# Reshaping a minibinder against photoactive yellow protein

Our target was photoactive yellow protein: MTSSPAITFDMPGLARAVEGLSPAEVDTLPFGAIRLDADDRVVLYSAAEARLSGYGARPALGRAFFTEMAPCMDNPAFRGRIARASAAGRFDLEFGWIGDFSDRSRELQVRVLPATGGGCWIFIRRD

We began with this 73-residue minibinder: SRERRYRAFRERLREVFEREGAGDLFDAYDEAMFRFPFRQFEEVSGGDPAAEPEFIRSFVRSQLRHAALKAAR

Let's get our bearings at the site. The binder's third helix lay against the target's Gly96, Trp97, Ile98 and Phe101, with salt bridges to Arg81 and Glu107 of the target. Its fourth helix followed the target's stretch from Met69 to Ala77.

Every structure and change in binding here was predicted by computation, and none was checked by measurement. Each step started from the working design, the best so far, and only improvements were carried forward.

## Alanine 28 to glutamine

Binding was evaluated for alanine 28 to glutamine, which was predicted to help. The alanine, in the binder's second helix, had no steady contact, whereas glutamine brought a backbone hydrogen bond with target Arg104. Elsewhere, binder Gln63 gained contacts while Met33 and Phe36 lost some, so the benefit may have been partly indirect. Gln28 was kept.

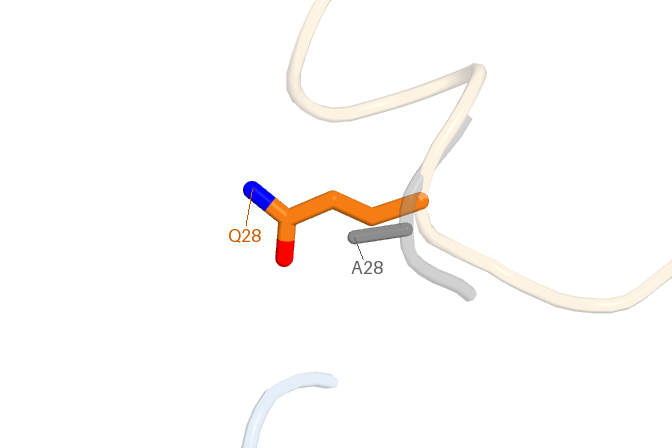
Alanine 28 to glutamine, old side chain gray and new orange, with no target residue (blue in other close-ups) near enough to draw. Only one of the repeated predictions is pictured each time, with dashes for its possible hydrogen bonds; the text goes by what most predictions agree on, which may be fewer bonds.

## Phenylalanine 34 to leucine, glutamine 40 to glutamate, arginine 65 to tyrosine

Predicted affinity after phenylalanine 34 to leucine, glutamine 40 to glutamate and arginine 65 to tyrosine stood far below the working design's. Binder Phe34 had only grazed target Phe101, but Gln40 had hydrogen-bonded to target Arg81 and Gly96, and Arg65 had paired with target Asp74. The variant could not be placed reliably, leaving the culprit unknown.

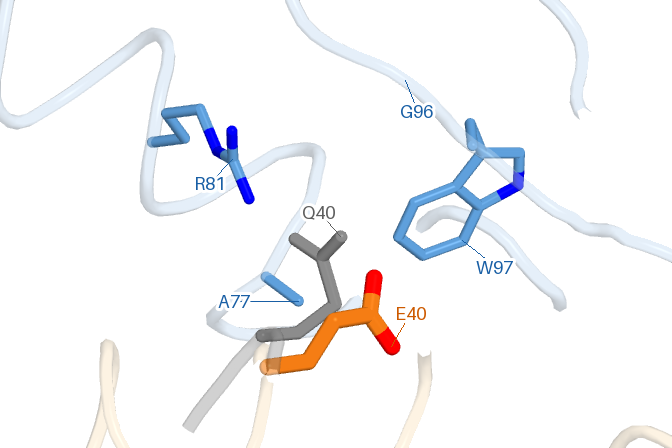
Glutamine 40 to glutamate, with target Ala77, Arg81, Gly96 and Trp97.

## Methionine 33 to glutamate

Modelled binding under methionine 33 to glutamate was severely impaired. This third-helix methionine had rested against target Phe101, while glutamate only brushed that ring and target Ser105. A charge was probably costly beside such a nonpolar surface.

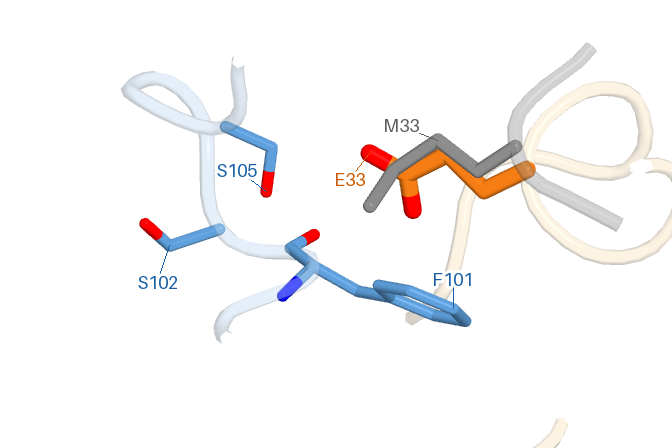
Methionine 33 to glutamate, with target Phe101, Ser102 and Ser105.

## Serine 58 to glutamate, phenylalanine 59 to tyrosine

The variant with serine 58 to glutamate and phenylalanine 59 to tyrosine was predicted to bind far better. On the binder's fourth helix, Glu58 lay against target Pro76 just as serine had, while Tyr59 traded packing against target Phe101 for a faint touch on target Asn75. Those contacts did not explain the gain, and neither substitution could claim it alone. Both joined the working design.

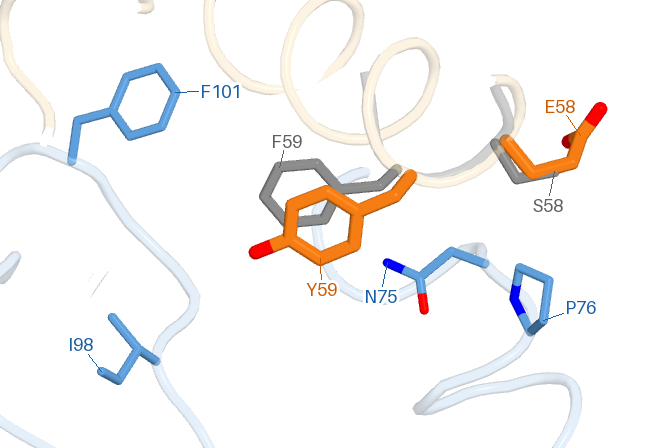
Serine 58 to glutamate and phenylalanine 59 to tyrosine, with target Asn75, Pro76, Ile98 and Phe101.

## Phenylalanine 36 to valine, arginine 65 to alanine

Bearing phenylalanine 36 to valine and arginine 65 to alanine, the binder had about the same computed affinity. Valine held target Ile98 but lost Trp97, and alanine gave up the salt bridge to target Asp74. New contacts, including binder Arg61's hydrogen bond to that aspartate's backbone, may have compensated. Neither substitution was retained.

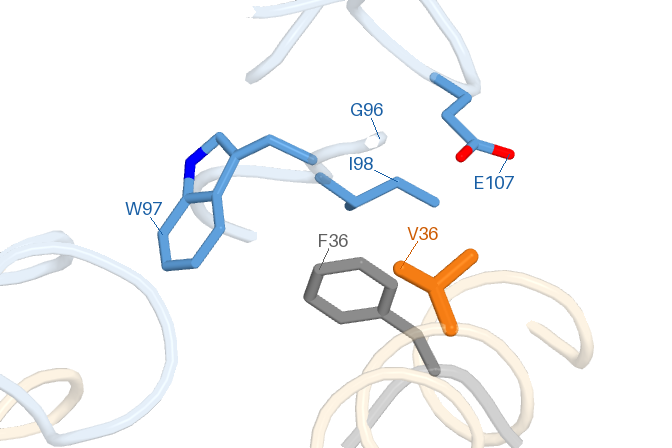
Phenylalanine 36 to valine, with target Trp97 and Ile98.

## Glutamine 63 to methionine, arginine 65 to proline

Binding was evaluated for glutamine 63 to methionine with arginine 65 to proline, which hurt badly in the prediction. Binder Gln63 had skimmed target Cys72, and Arg65 had engaged target Pro71 and Asp74. No trustworthy complex emerged. Proline lacks the backbone hydrogen a helix needs, so it plausibly disrupted the fourth helix.

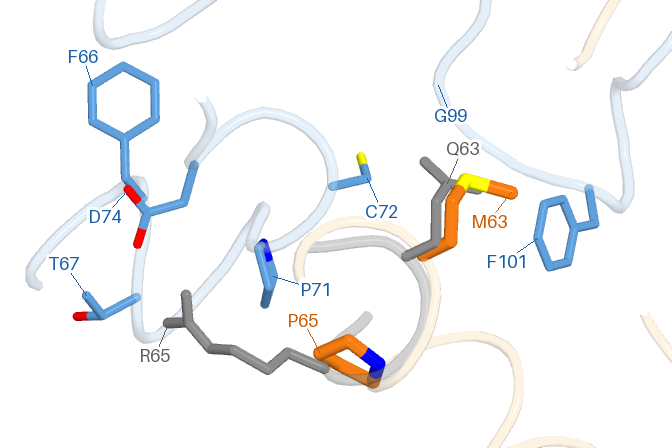
Glutamine 63 to methionine and arginine 65 to proline, overlaid on the earlier pose near target Pro71, Cys72 and Asp74.

## Phenylalanine 36 to valine, arginine 39 to alanine, glutamate 58 to valine

After phenylalanine 36 to valine, arginine 39 to alanine and glutamate 58 to valine, expected affinity fell far below the working design's. Binder Phe36 had covered target Trp97 and Ile98, Glu58 had met target Pro76, and Arg39 had lacked a steady partner. The new arrangement was uncertain. Val36 had been tolerated in different company, which cast suspicion on the other substitutions or the combination.

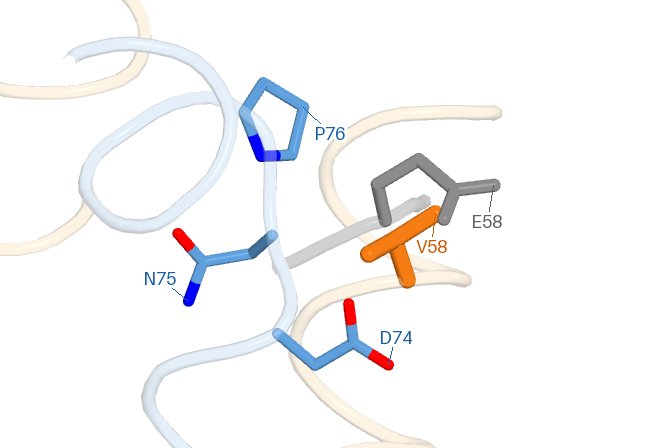
Glutamate 58 to valine, with target Asp74, Asn75 and Pro76.

## Glutamine 28 to glutamate, methionine 33 to glycine, glutamine 63 to phenylalanine

Under glutamine 28 to glutamate, methionine 33 to glycine and glutamine 63 to phenylalanine, predicted binding was greatly impaired. Binder positions 28 and 33 both let go of target Phe101, although the new Phe63 reached it. The binder also lost Phe36's contact with target Trp97 and Gln40's bond to target Arg81. Flexible glycine may have loosened the third helix, but it was not tested alone.

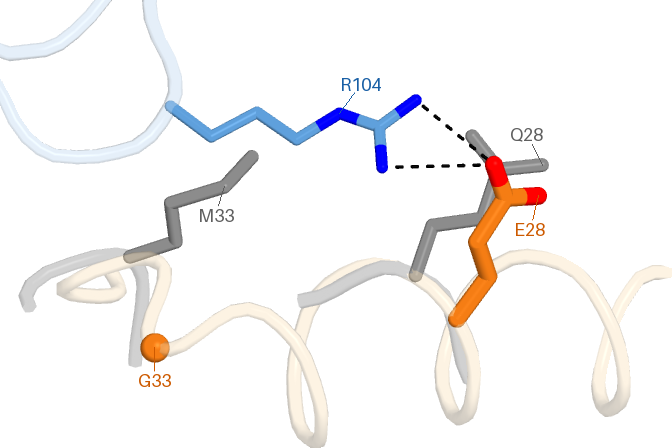
Methionine 33 to glycine and glutamine 28 to glutamate near target Arg104, with the old binder overlaid on the new pose.

## Methionine 33 to glutamate, alongside Glu58 and Tyr59

The methionine 33 to glutamate variant of the updated working design was predicted to bind far worse. Methionine had still leaned on target Phe101, and with glutamate the binder found no dependable placement. Two backgrounds now suggested that negative charge did not suit this spot.

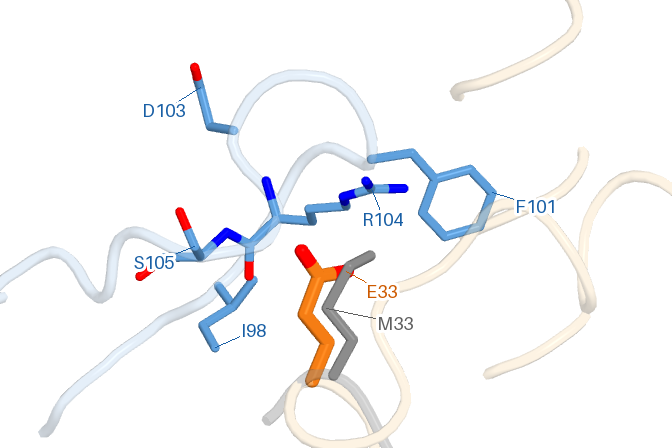
Methionine 33 to glutamate, overlaid on the earlier pose near target Ile98, Phe101 and Asp103.

## Glutamate 43 to proline, serine 62 to tyrosine

Bearing glutamate 43 to proline and serine 62 to tyrosine, the binder was expected to bind much less strongly. Its Glu43 had formed a salt bridge with target Arg81, and its Ser62 had nestled against target Cys72 and Asn75, hydrogen-bonding to the latter. Without a reliable structure, we could only infer that proline strained the third helix or tyrosine overfilled a tight space.

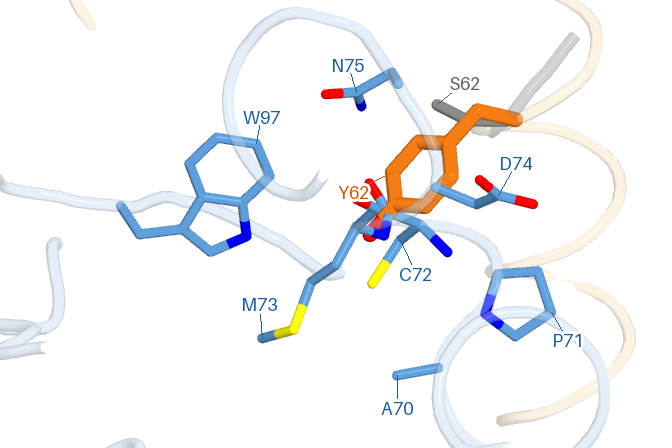
Serine 62 to tyrosine, overlaid on the earlier pose near target Cys72 and Asn75.

## Phenylalanine 36 to tyrosine, arginine 73 to tyrosine

Binding was evaluated for phenylalanine 36 to tyrosine with arginine 73 to tyrosine, which was computed to hurt greatly. Binder Tyr36 kept the old packing and added hydrogen bonds to target Glu107 and the target backbone from Gly96 to Ile98. Binder Tyr73 stayed against target Arg58, removing a pairing of like charges. These seemingly favorable contacts did not explain the loss, though burying a hydroxyl can cost more than its bonds repay.

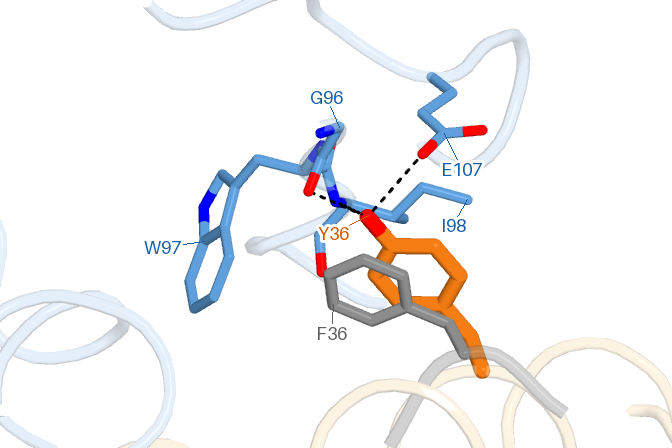
Phenylalanine 36 to tyrosine, with target Gly96, Trp97, Ile98 and Glu107.

## Tyrosine 59 to glutamine, glutamine 63 to tyrosine, arginine 65 to tyrosine

Modelled affinity after tyrosine 59 to glutamine, glutamine 63 to tyrosine and arginine 65 to tyrosine stood far below the working design's. The first two positions had lightly touched target Asn75 and Cys72, and the third had paired with target Asp74. With no credible structure for this fourth-helix variant, blame could not be assigned.

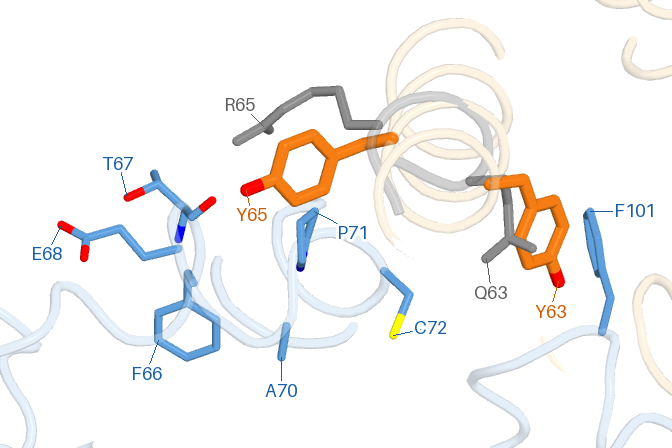
Glutamine 63 to tyrosine and arginine 65 to tyrosine, overlaid on the earlier pose near target Pro71, Cys72 and Phe101.

## Methionine 33 to threonine

Predicted binding under methionine 33 to threonine was preserved. Threonine maintained the contact with target Phe101, which binder Phe34 and Tyr59 now also reached. Apparently a smaller, uncharged side chain sufficed, but the working design kept methionine.

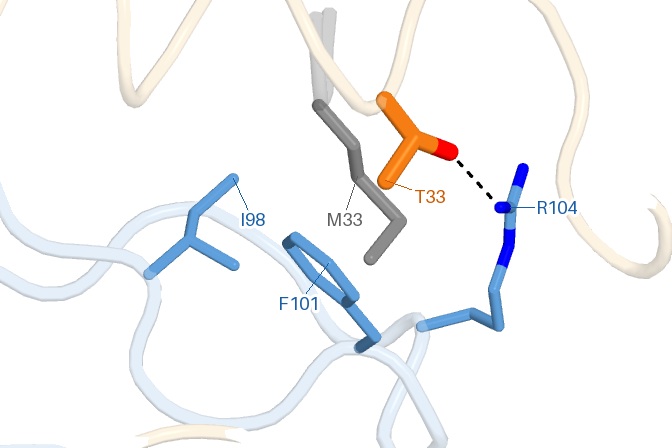
Methionine 33 to threonine, with target Ile98, Phe101 and Arg104.

## Glutamine 28 to leucine, glutamate 52 to methionine, arginine 73 to glutamine

The variant with glutamine 28 to leucine, glutamate 52 to methionine and arginine 73 to glutamine was predicted to bind about equally well. Binder position 28 lost a marginal touch on target Phe101, and position 52 had no steady contact either way. At the binder's tail, Gln73 replaced a like-charge encounter with a hydrogen bond to target Arg58. That sensible chemistry brought no net gain in this combination, and nothing was kept.

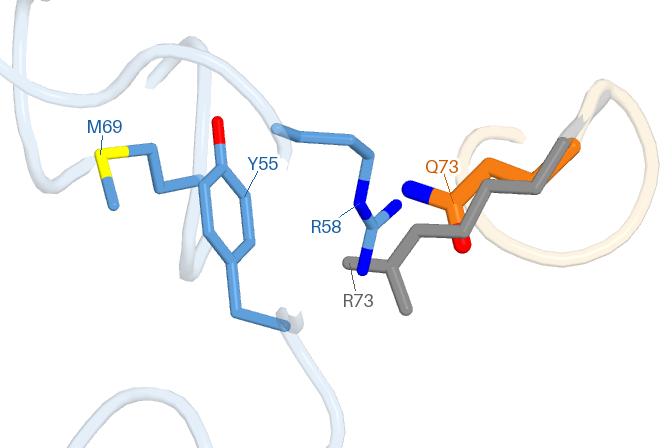
Arginine 73 to glutamine, with target Tyr55, Arg58 and Met69.

## Tyrosine 59 to alanine

Bearing tyrosine 59 to alanine, the binder bound much less strongly in the model. The tyrosine had only grazed target Asn75, yet without it the binder shifted, and its Phe55, His66 and Leu69 lost their respective contacts with target Pro76, Pro71 and Met69. The ring probably helped seat the whole fourth helix.

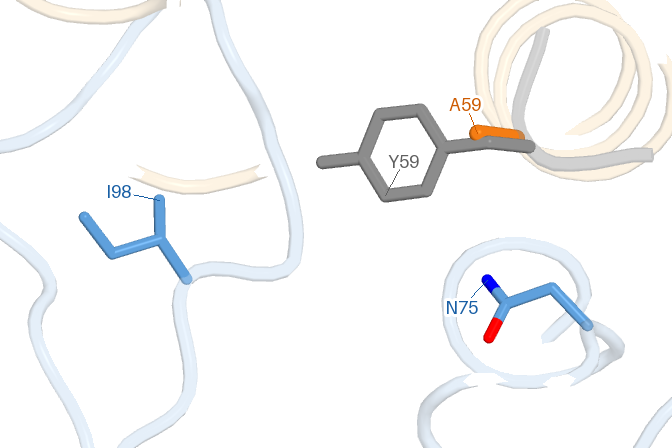
Tyrosine 59 to alanine, with target Asn75 and Ile98.

## Alanine 32 to arginine, proline 37 to isoleucine, lysine 70 to isoleucine

Binding was evaluated for alanine 32 to arginine, proline 37 to isoleucine and lysine 70 to isoleucine, which together were predicted to help. Where alanine had skimmed target Ile98, binder Arg32 lay against target Ser105 and hydrogen-bonded to its backbone. Binder position 37 had no steady contact before or after, though removing proline may have steadied the third helix. Binder Ile70 surrendered lysine's links to target Asp100 and Ser102. All three were carried forward, their separate contributions unresolved.

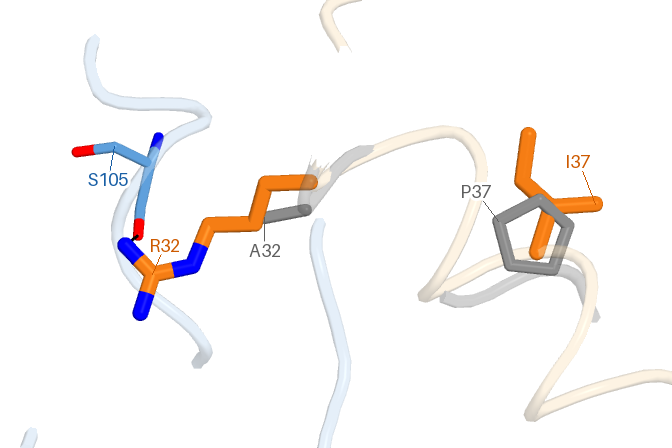
Alanine 32 to arginine and proline 37 to isoleucine, with target Ser105.

## Methionine 33 to phenylalanine, phenylalanine 55 to tryptophan, arginine 65 to serine

Computed affinity after methionine 33 to phenylalanine, phenylalanine 55 to tryptophan and arginine 65 to serine stood roughly level with the working design's. Binder position 33, by now resting on target Ile98, stayed there, and Trp55 covered target Pro76 and Ala77 as phenylalanine had. Serine retained target Pro71 but lost the salt bridge to Asp74. Preserved packing may explain the tie, which left the working design unchanged.

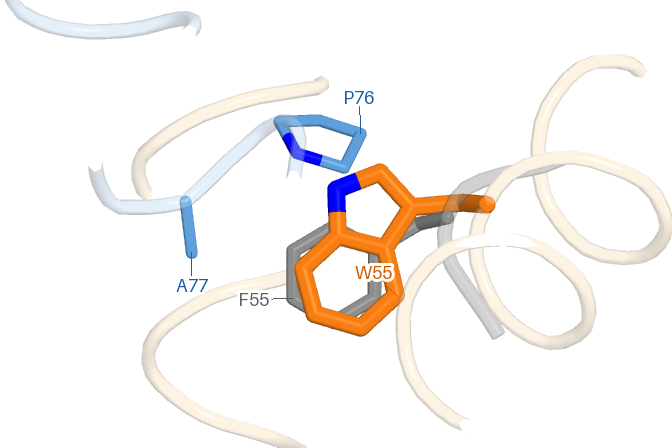
Phenylalanine 55 to tryptophan, with target Pro76 and Ala77.

## What this target wants from a binder

The best design overall was this: SRERRYRAFRERLREVFEREGAGDLFDQYDERMFRFIFRQFEEVSGGDPAAEPEFIREYVRSQLRHAALIAAR

It carried Gln28, Arg32, Ile37, Glu58, Tyr59 and Ile70, had a confidently modelled interface, and was predicted to bind far better than the starting design.

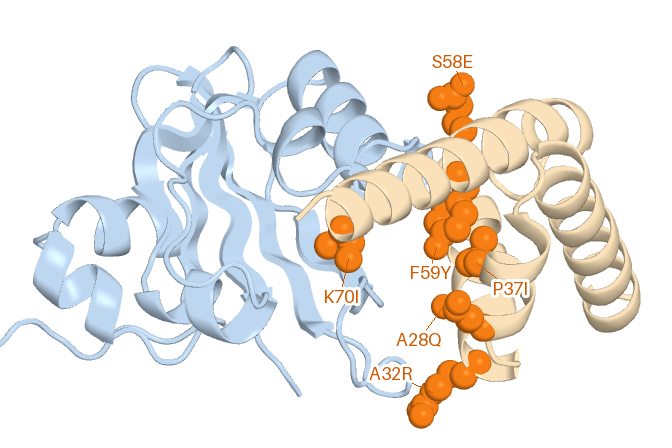
The final complex, target pale blue and binder pale orange, with substituted side chains as orange spheres.

So what did the predictions favor? On the binder's third helix, they favored Phe36 against target Trp97 and Ile98, with an uncharged side chain capable of packing at position 33. Polar contacts surrounded that patch: binder Gln40 and Glu43 held target Arg81, Arg39 met target Glu107, and Arg32 reached target Ser105.

On the fourth helix, they favored Glu58 together with Tyr59, whose ring appeared to matter beyond its direct contacts. The better designs also kept an aromatic at position 55 over target Pro76 and Ala77, a small polar Ser62 beside target Asn75, and His66 and Leu69 around target Pro71. The salt bridge from binder Arg65 seemed dispensable, since variants with alanine or serine there held level.

The clearest things to avoid in the binder were glutamate at 33 and alanine at 59. Less certainly, because they came only in combinations, the predictions also disfavored new prolines or glycine within the contact helices, and tyrosine at 36, 62 or 65.